Scientist: The target is an EfeO-type cupredoxin-like domain-containing protein from Euzebya: MWVLLAVTVSACAPTGDPAAPSTVAADGPPADTLAVGLTDFAIATSADRVVDGTVTLEVTNAGATAHDLRIAGDRADLRTDVLPPGGTTTITVTTAGEDALTLRCTLPGHRRQGMETSLSVTTEPPP

The starting binder is a nanobody: EVQLLESGGGEVQPGGSLRLSCAASGFTISDYDTSWYRQAPGKQREWVSVIRPEGSPAYAESVKGRFTISRDNAKNTLYLQMSSLRAEDTAVYYCTSTDGDDDDDDEPKTYWGQGTLVTVKP

The predicted pose of the binder on its target:
Amino acid sequence: MWVLLAVTVSACAPTGDPAAPSTVAADGPPADTLAVGLTDFAIATSADRVVDGTVTLEVTNAGATAHDLRIAGDRADLRTDVLPPGGTTTITVTTAGEDALTLRCTLPGHRRQGMETSLSVTTEPPP
Amino acid sequence: EVQLLESGGGEVQPGGSLRLSCAASGFTISDYDTSWYRQAPGKQREWVSVIRPEGSPAYAESVKGRFTISRDNAKNTLYLQMSSLRAEDTAVYYCTSTDGDDDDDDEPKTYWGQGTLVTVKP
């Protein structure tokens, strides 16, 4: 048990830069809301860990071609509608009992071009 | 043995209509995501429309309201009804089928037809 947090971490910062839009994913707590950006051809997420329970994914196609998002785990298997460039959607995923989720685009060739990634689901007990 | 064969392309005046067909063999078209893509001269291939096993069609914004994707499961054929055609719709149109099965990655299958040319004359 460390009791001295005040000292150590402050050196780097003030995370005082306001909720820096670029780095929520680094070392934050498991997310219950996840931003997912689709590009040609990558999937970026605002975190790489999500809560065990229910997670809301806010999906945006920032690419110049159509994409969708499939979310699959041991139990979960969901797909968004196809999103044209600039399209957005929100999807809710039940993550209870999952160890990980795979995210991919199902349009031809896009997974192989880079549109596959994974999220871990935390097993940390609730507070 | 899997084949996708497009037909119905041709020349048309602006504002005209065409229906493209894609006859599938070697698989059941209604089990897969099936799509139309197009490629205009000098441009990258672009997605036009998709129909899914659960009947949820989607369209590129540039064709929404003018094009309609459908399939006839008894004939194992995908269609694209195009209306209000414009010069920018001139392209080779391709039918594709993507393995939407959630099996693991042993041999993911994406099949493409050879294309059918649509020319909208000025």
């Amino acid at each position: 048990m460390w009791v001295l947090l005040a000292v150590t971490v402050s050196a780097c910062a003030p995370t005082g830069d306001p909720a820096a839009p670029s780095t929520v994913a680094a070392d934050g707590p498991p997310a219950d809301t996840l931003a997912v950006g689709l590009t040609d051809f990558a999937i970026a997420t605002s975190a790489d860990r999500v809560v065990d329970g229910t997670v809301t994914l806010e999906v945006t196609n920032a690419g110049a071609t159509a994409h969708d998002l499939r979310i699959a785990g041991d139990r979960a298997d969901l797909r968004t509608d196809v999103l044209p460039p600039g399209g957005t959607t929100t999807i809710t995923v039940t993550t209870a009992g999952e160890d990980a989720l795979t995210l991919r685009c199902t349009l031809p060739g896009h997974r192989r071009q880079g549109m596959e990634t994974s999220l871990s689901v935390t097993t940390e007990p609730p507070p | 043995e899997v084949q996708l064969l497009e037909s119905g392309g041709g020349e048309v005046q602006p504002g005209g209509s065409l229906r493209l067909s894609c006859a599938a063999s070697g698989f059941t078209i209604s089990d897969y995501d099936t799509s139309w893509y197009r490629q205009a001269p000098g441009k990258q291939r672009e997605w036009v429309s998709v129909i899914r096993p659960e009947g949820s069609p989607a369209y590129a914004e540039s064709v929404k309201g003018r094009f309609t994707i459908s399939r006839d499961n008894a004939k194992n054929t995908l269609y694209l009804q195009m209306s209000s055609l414009r010069a920018e719709d001139t392209a080779v149109y391709y039918c594709t089928s993507t393995d939407g099965d959630d099996d693991d990655d042993d041999e993911p299958k994406t099949y493409w037809g050879q294309g059918t040319l649509v020319t909208v004359k000025p």

Where do they meet?

Colleague: At a surface of arginine-rich strands and neighbouring loops. Numbering each chain sequentially, binder Asp33 and Arg52 form salt bridges with target Arg79 and Asp68, respectively. Binder Trp47 and Val50 cover target Val82, and binder Thr110 rests against target Pro108. All structures and mutation effects here are computed, not measured.

Scientist: Does p.Arg52Trp + p.Thr110Trp make the nanobody bind better?

Colleague: No, it is predicted to bind far worse. In CDR2, Arg52 supplies its salt bridge and a hydrogen bond to the backbone of target Thr80. With tryptophans there and in CDR3, no reliable pose emerges. Lost polar contacts or added bulk could be responsible.

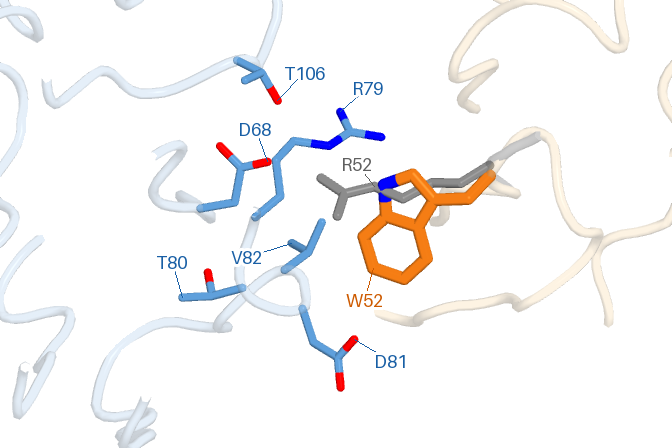
Binder p.Arg52Trp is overlaid on the earlier pose, with the old side chain gray, the new one orange and target residues, including Asp68 and Thr80, blue. Throughout, dashed lines are the polar contacts of just the one model drawn; a bond that most other predictions lack is treated as absent in the text.

Scientist: What is the impact of p.Pro53Thr + p.Asp105Pro?

Colleague: Predicted binding strength drops sharply. Binder Pro53 has no stable contact and Asp105 only grazes target Arg104 and Arg111, so contacts don't explain why the variant cannot be placed confidently. Removing or adding proline may reshape the loops.

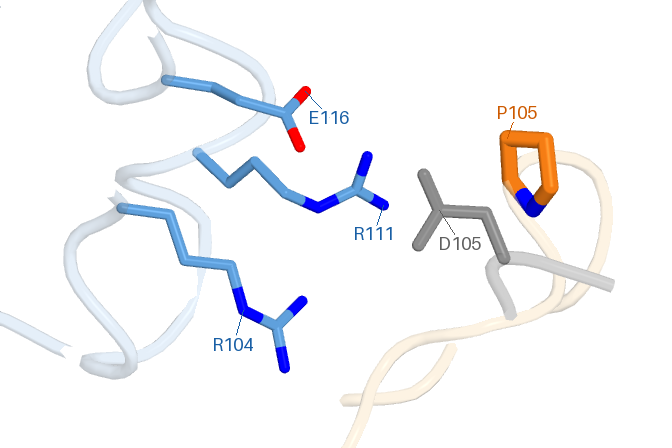
Binder p.Asp105Pro is overlaid on the earlier pose near target Arg104 and Arg111.

Scientist: Does p.Arg52Gln + p.Pro108Ala tighten or loosen the modelled complex?

Colleague: It loosens it greatly, leaving no dependable pose. Glutamine cannot keep the salt bridge to target Asp68, while binder Pro108, though without a lasting contact, may shape CDR3. Either mutation could be at fault.

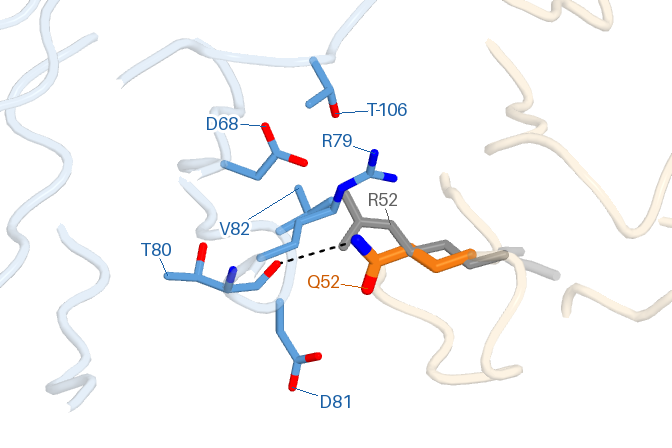
Binder p.Arg52Gln is shown with target Asp68, Arg79 and Thr80.

Scientist: Does p.Asp33Gly + p.Asp101Tyr improve binding?

Colleague: No, predicted binding is much weaker, and the pose is uncertain. CDR1 loses the partner of target Arg79, and CDR3 loses an aspartate that brushes target Arg70 and Arg104. Removing two acids may weaken attraction to these arginines.

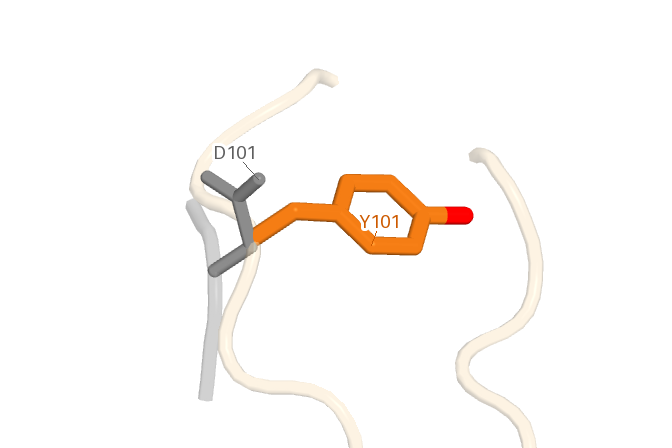
Binder p.Asp101Tyr is overlaid on the earlier pose, with no target residue close enough to draw.

Scientist: How does p.Ser56Lys + p.Thr98Trp affect binding strength?

Colleague: It increases in the prediction, making this the baseline. In CDR3, Thr98 hardly reaches the target, whereas Trp98 lies against target Leu107 and Pro108 and hydrogen-bonds to the Thr106 backbone. An indole suits that loop, offering a broad nonpolar face and a donor. Binder position 56 has no stable contact either way, so tryptophan is the likelier contributor, though it isn't isolated.

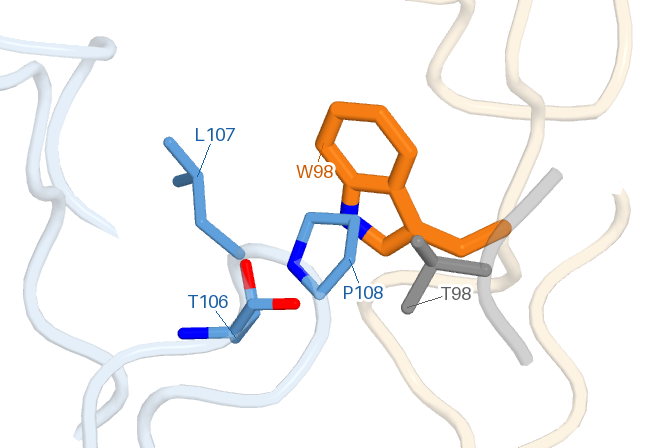
Binder p.Thr98Trp is shown with target Thr106, Leu107 and Pro108.

Scientist: Is the complex tighter or looser with p.Asp101Asn + p.Asp105Phe?

Colleague: Tighter in the model, and both carry forward. Binder Asn101 keeps a backbone hydrogen bond to target Arg70, giving up a salt bridge with Arg79 but also possible repulsion from Asp77. Binder Phe105 packs against target Arg111 and Arg112, with a backbone hydrogen bond to the latter, where aspartate made scant contact. Aromatic rings can lie along arginine side chains, which may help here.

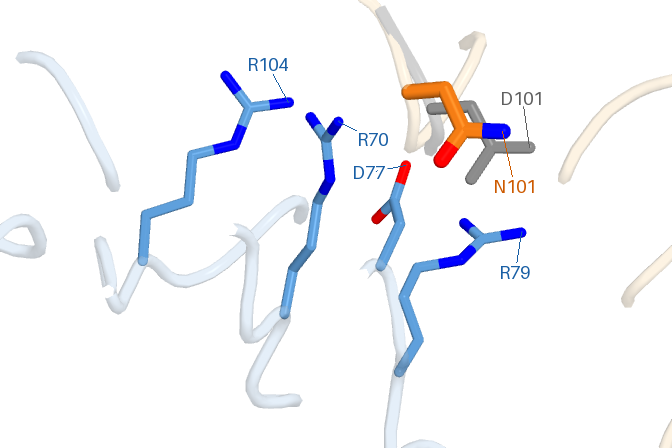
Binder p.Asp101Asn is shown with target Arg70, Asp77 and Arg79.

Scientist: Does p.Tyr59Glu + p.Gly100Ile make it bind better?

Colleague: No, it is expected to bind far worse. Binder position 59 loses its faint touch on target Pro84. Ile100 adds packing against target Arg79 and Thr106, but the backbone hydrogen bonds from binder positions 100 and 102 to target Arg104 disappear. A branched side chain may distort the loop, though the glutamate could also hurt.

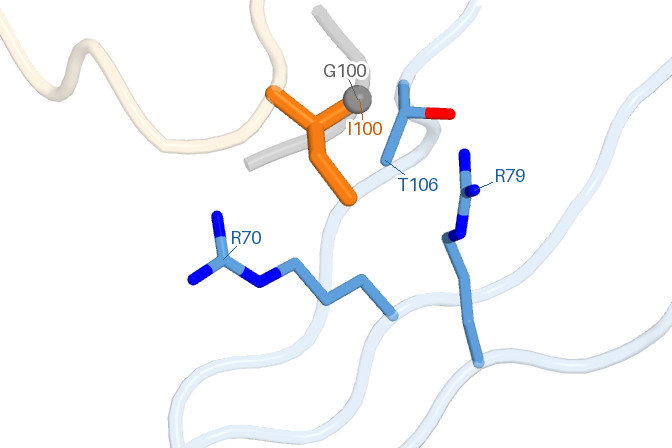
Binder p.Gly100Ile is shown with target Arg70, Arg79 and Thr106.

Scientist: What does p.Trp98Arg + p.Phe105Tyr do to binding strength?

Colleague: Computed strength falls steeply, with no trustworthy pose. Arginine replaces the ring covering target Leu107 and Pro108 with a positive charge near an already basic surface. That seems costly, but the hydroxyl added at binder position 105 cannot be cleared.

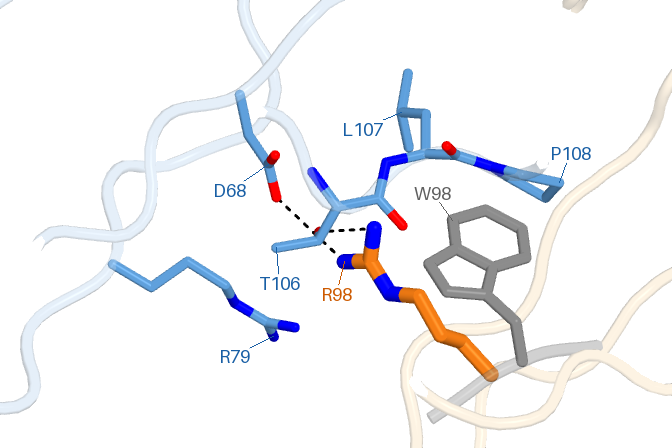
Binder p.Trp98Arg is shown with target Arg79, Leu107 and Pro108.

Scientist: Does p.Asn101Glu + p.Phe105Gln tighten or loosen things?

Colleague: It loosens the modelled complex. Binder Glu101 loses the backbone hydrogen bond to target Arg70, and Gln105 still meets target Arg111 but lets go of Arg112. Adding an acid near arginines apparently doesn't compensate.

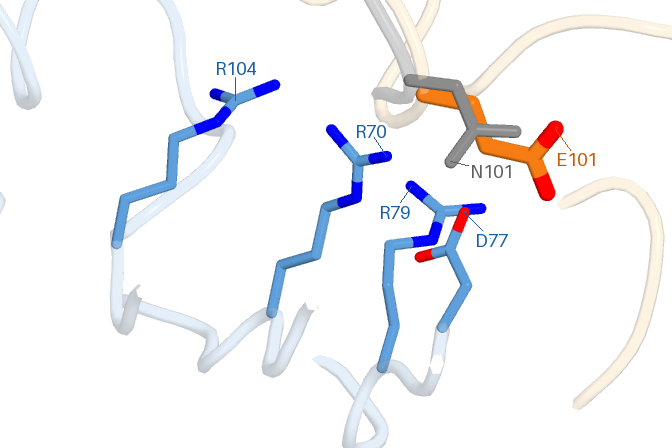
Binder p.Asn101Glu is shown with target Arg70, Arg79 and Arg104.

Scientist: Is binding better with p.Asp103Glu + p.Phe105Leu?

Colleague: No, predicted binding goes down. Binder Asp103 forms salt bridges with target Arg70 and Arg104; the longer glutamate keeps only the first and approaches target Asp77, a like charge. Leu105 makes a backbone hydrogen bond to target Arg111 but lacks the ring's packing. Both losses could matter.

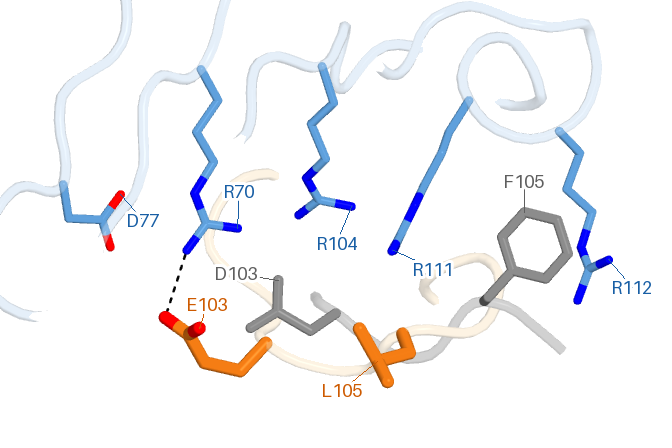
Binder p.Asp103Glu + p.Phe105Leu is shown with target Arg70, Asp77, Arg104, Arg111 and Arg112.

Scientist: What is the effect of p.Gly100Tyr + p.Asp106Gln?

Colleague: Expected binding strength decreases. Binder Tyr100 leans on target Arg79 and Thr106, while position 106 stays marginal. Backbone hydrogen bonds to target Arg104, Arg111 and Arg112 vanish, again suggesting that bulk at binder position 100 shifts the loop.

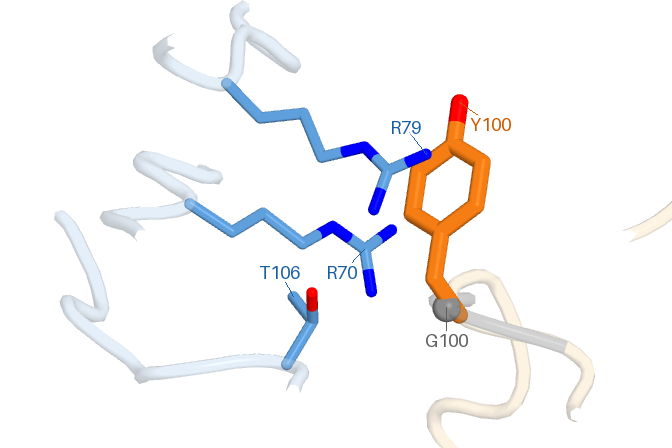
Binder p.Gly100Tyr is shown near target Arg70, Arg79 and Thr106, with the old binder overlaid on the new pose.

Scientist: Does p.Arg52Gln + p.Pro57Thr tighten or loosen the complex?

Colleague: It tightens the predicted complex and becomes the baseline. Binder Gln52 gives up the salt bridge to target Asp68, escapes the like charge of Arg79, packs against Asp81 and Val82, and hydrogen-bonds to the Val82 backbone. Binder Thr57, like the proline, has no stable contact, but Lys56 now pairs with target Asp81, while binder Asp103 loses its salt bridges. The same glutamine appeared in an earlier losing step, so its companion mutation or the background seems to matter.

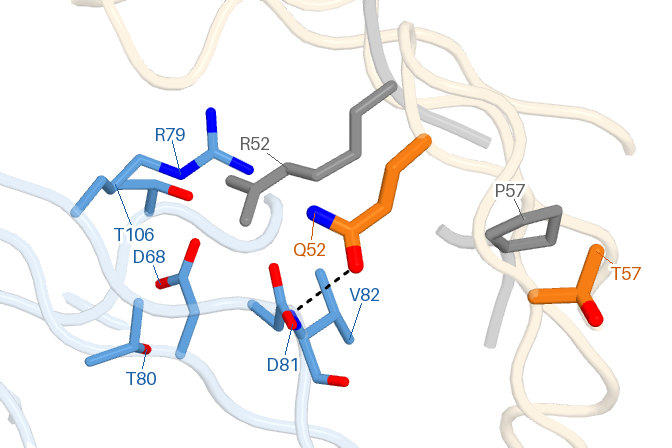
Binder p.Arg52Gln + p.Pro57Thr is shown with target Asp68, Arg79, Asp81 and Val82.

Scientist: Does p.Gly100Val + p.Phe105Pro improve binding?

Colleague: No, predicted binding stays about the same, so the baseline stands. In this baseline, binder Phe105 lies across target Arg70, Ala72, Thr102 and Arg104. Proline forfeits that packing, but Val100 meets target Arg79 and Thr106, and binder Asp103 regains its salt bridges. Gains and losses may cancel, so a side chain at position 100 can be tolerated.

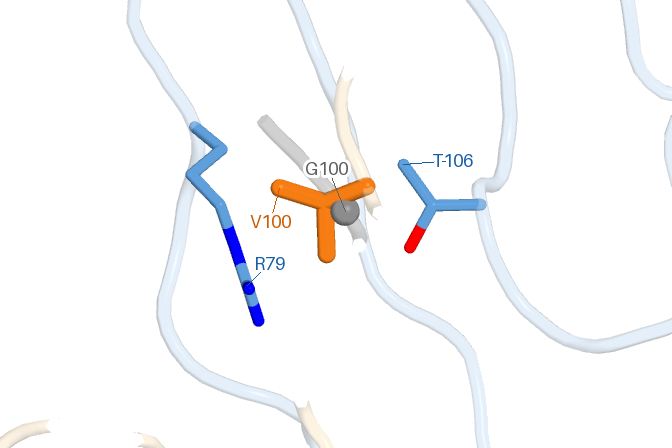
Binder p.Gly100Val is shown with target Arg79 and Thr106.

Scientist: How does binding strength respond to p.Thr96Asp + p.Phe105Gln?

Colleague: It decreases greatly in the model, and no convincing pose remains. The binder loses its ring at 105 and gains a charge at 96, where threonine skims the nonpolar target Pro108. Either could be damaging.

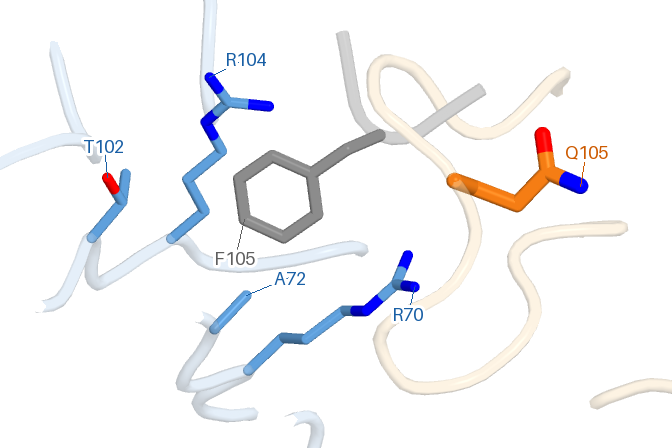
Binder p.Phe105Gln is overlaid on the earlier pose near target Arg70, Ala72, Thr102 and Arg104.

Scientist: Does p.Thr34Ser + p.Glu107Asp make the complex tighter or looser?

Colleague: Tighter, as computed, and both join the baseline. The contacts don't explain it: position 34 in CDR1 has no steady partner before or after, and binder Asp107 loses the glutamate's salt bridges to target Arg111 and Arg112.

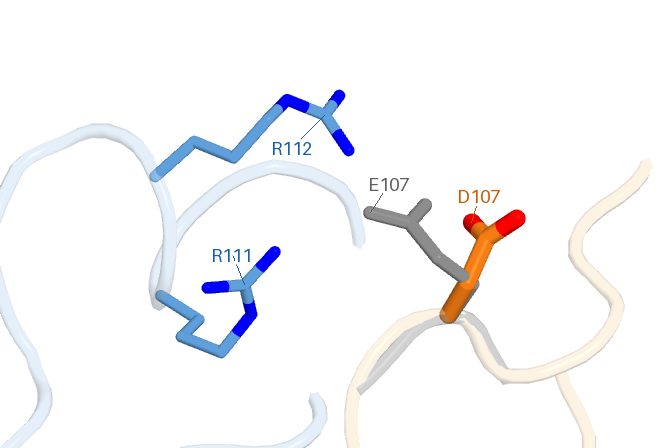
Binder p.Glu107Asp is shown with target Arg111 and Arg112.

Scientist: Does p.Tyr59Phe + p.Thr110Arg make it bind better?

Colleague: No, it is predicted to bind worse. Binder position 59 still grazes target Pro84, and 110 still rests on target Pro108. Elsewhere, despite a regained salt bridge, binder Gly100 loses its hydrogen bond to target Arg70, and Phe105 slips off target Arg70 and Ala72. The cost may be indirect.

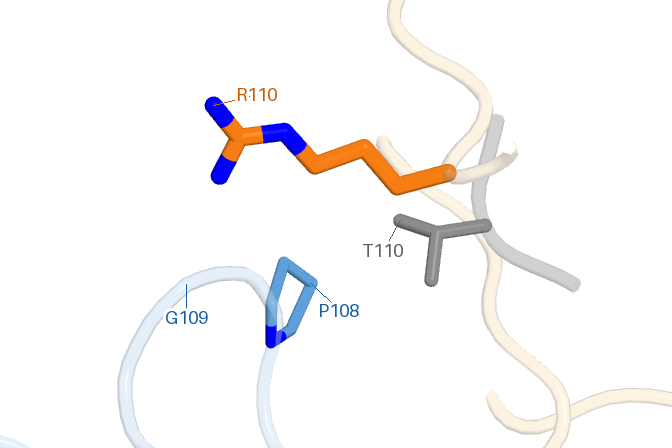
Binder p.Thr110Arg is shown with target Pro108 and Gly109.

Scientist: Which design is best overall?

Colleague: The one carrying p.Thr34Ser + p.Arg52Gln + p.Ser56Lys + p.Pro57Thr + p.Thr98Trp + p.Asp101Asn + p.Asp105Phe + p.Glu107Asp. Its interface is confidently modelled, and it is predicted to bind far better than the start: EVQLLESGGGEVQPGGSLRLSCAASGFTISDYDSSWYRQAPGKQREWVSVIQPEGKTAYAESVKGRFTISRDNAKNTLYLQMSSLRAEDTAVYYCTSWDGNDDDFDDPKTYWGQGTLVTVKP

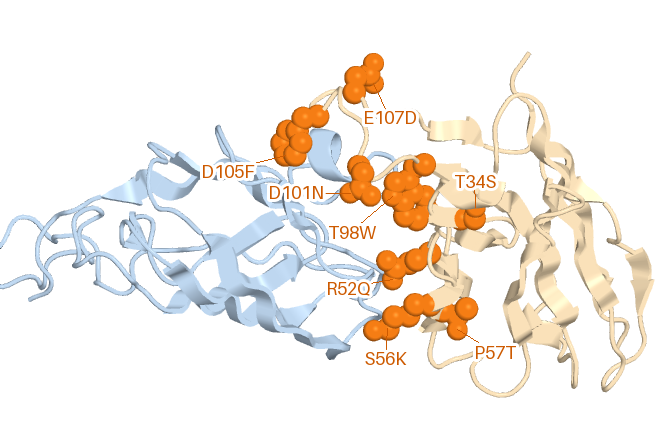
The final complex shows the target in pale blue and the binder in pale orange, with side chains that differ from the start as orange spheres.

Scientist: So what does this target want from a binder?

Colleague: The predictions favor two aromatic residues in CDR3: Trp98 on target Thr106 to Pro108, and Phe105 across target Arg70 and Arg104. Binder Thr110 and Trp112 also cover target Pro108. Along target Asp81 to Pro85, they favor nonpolar packing from binder Trp47, Val50 and Ala58, a neutral hydrogen-bonding Gln52 and a positive Lys56. Acids fit where they have a partner, as binder Asp33 does in target Arg79 and binder Asp106 in target Arg104.

The predictions argue against charges at binder positions 96 and 98, large side chains at 110, and isoleucine or tyrosine in place of Gly100. Since every step pairs two mutations, these single-position preferences remain inferences.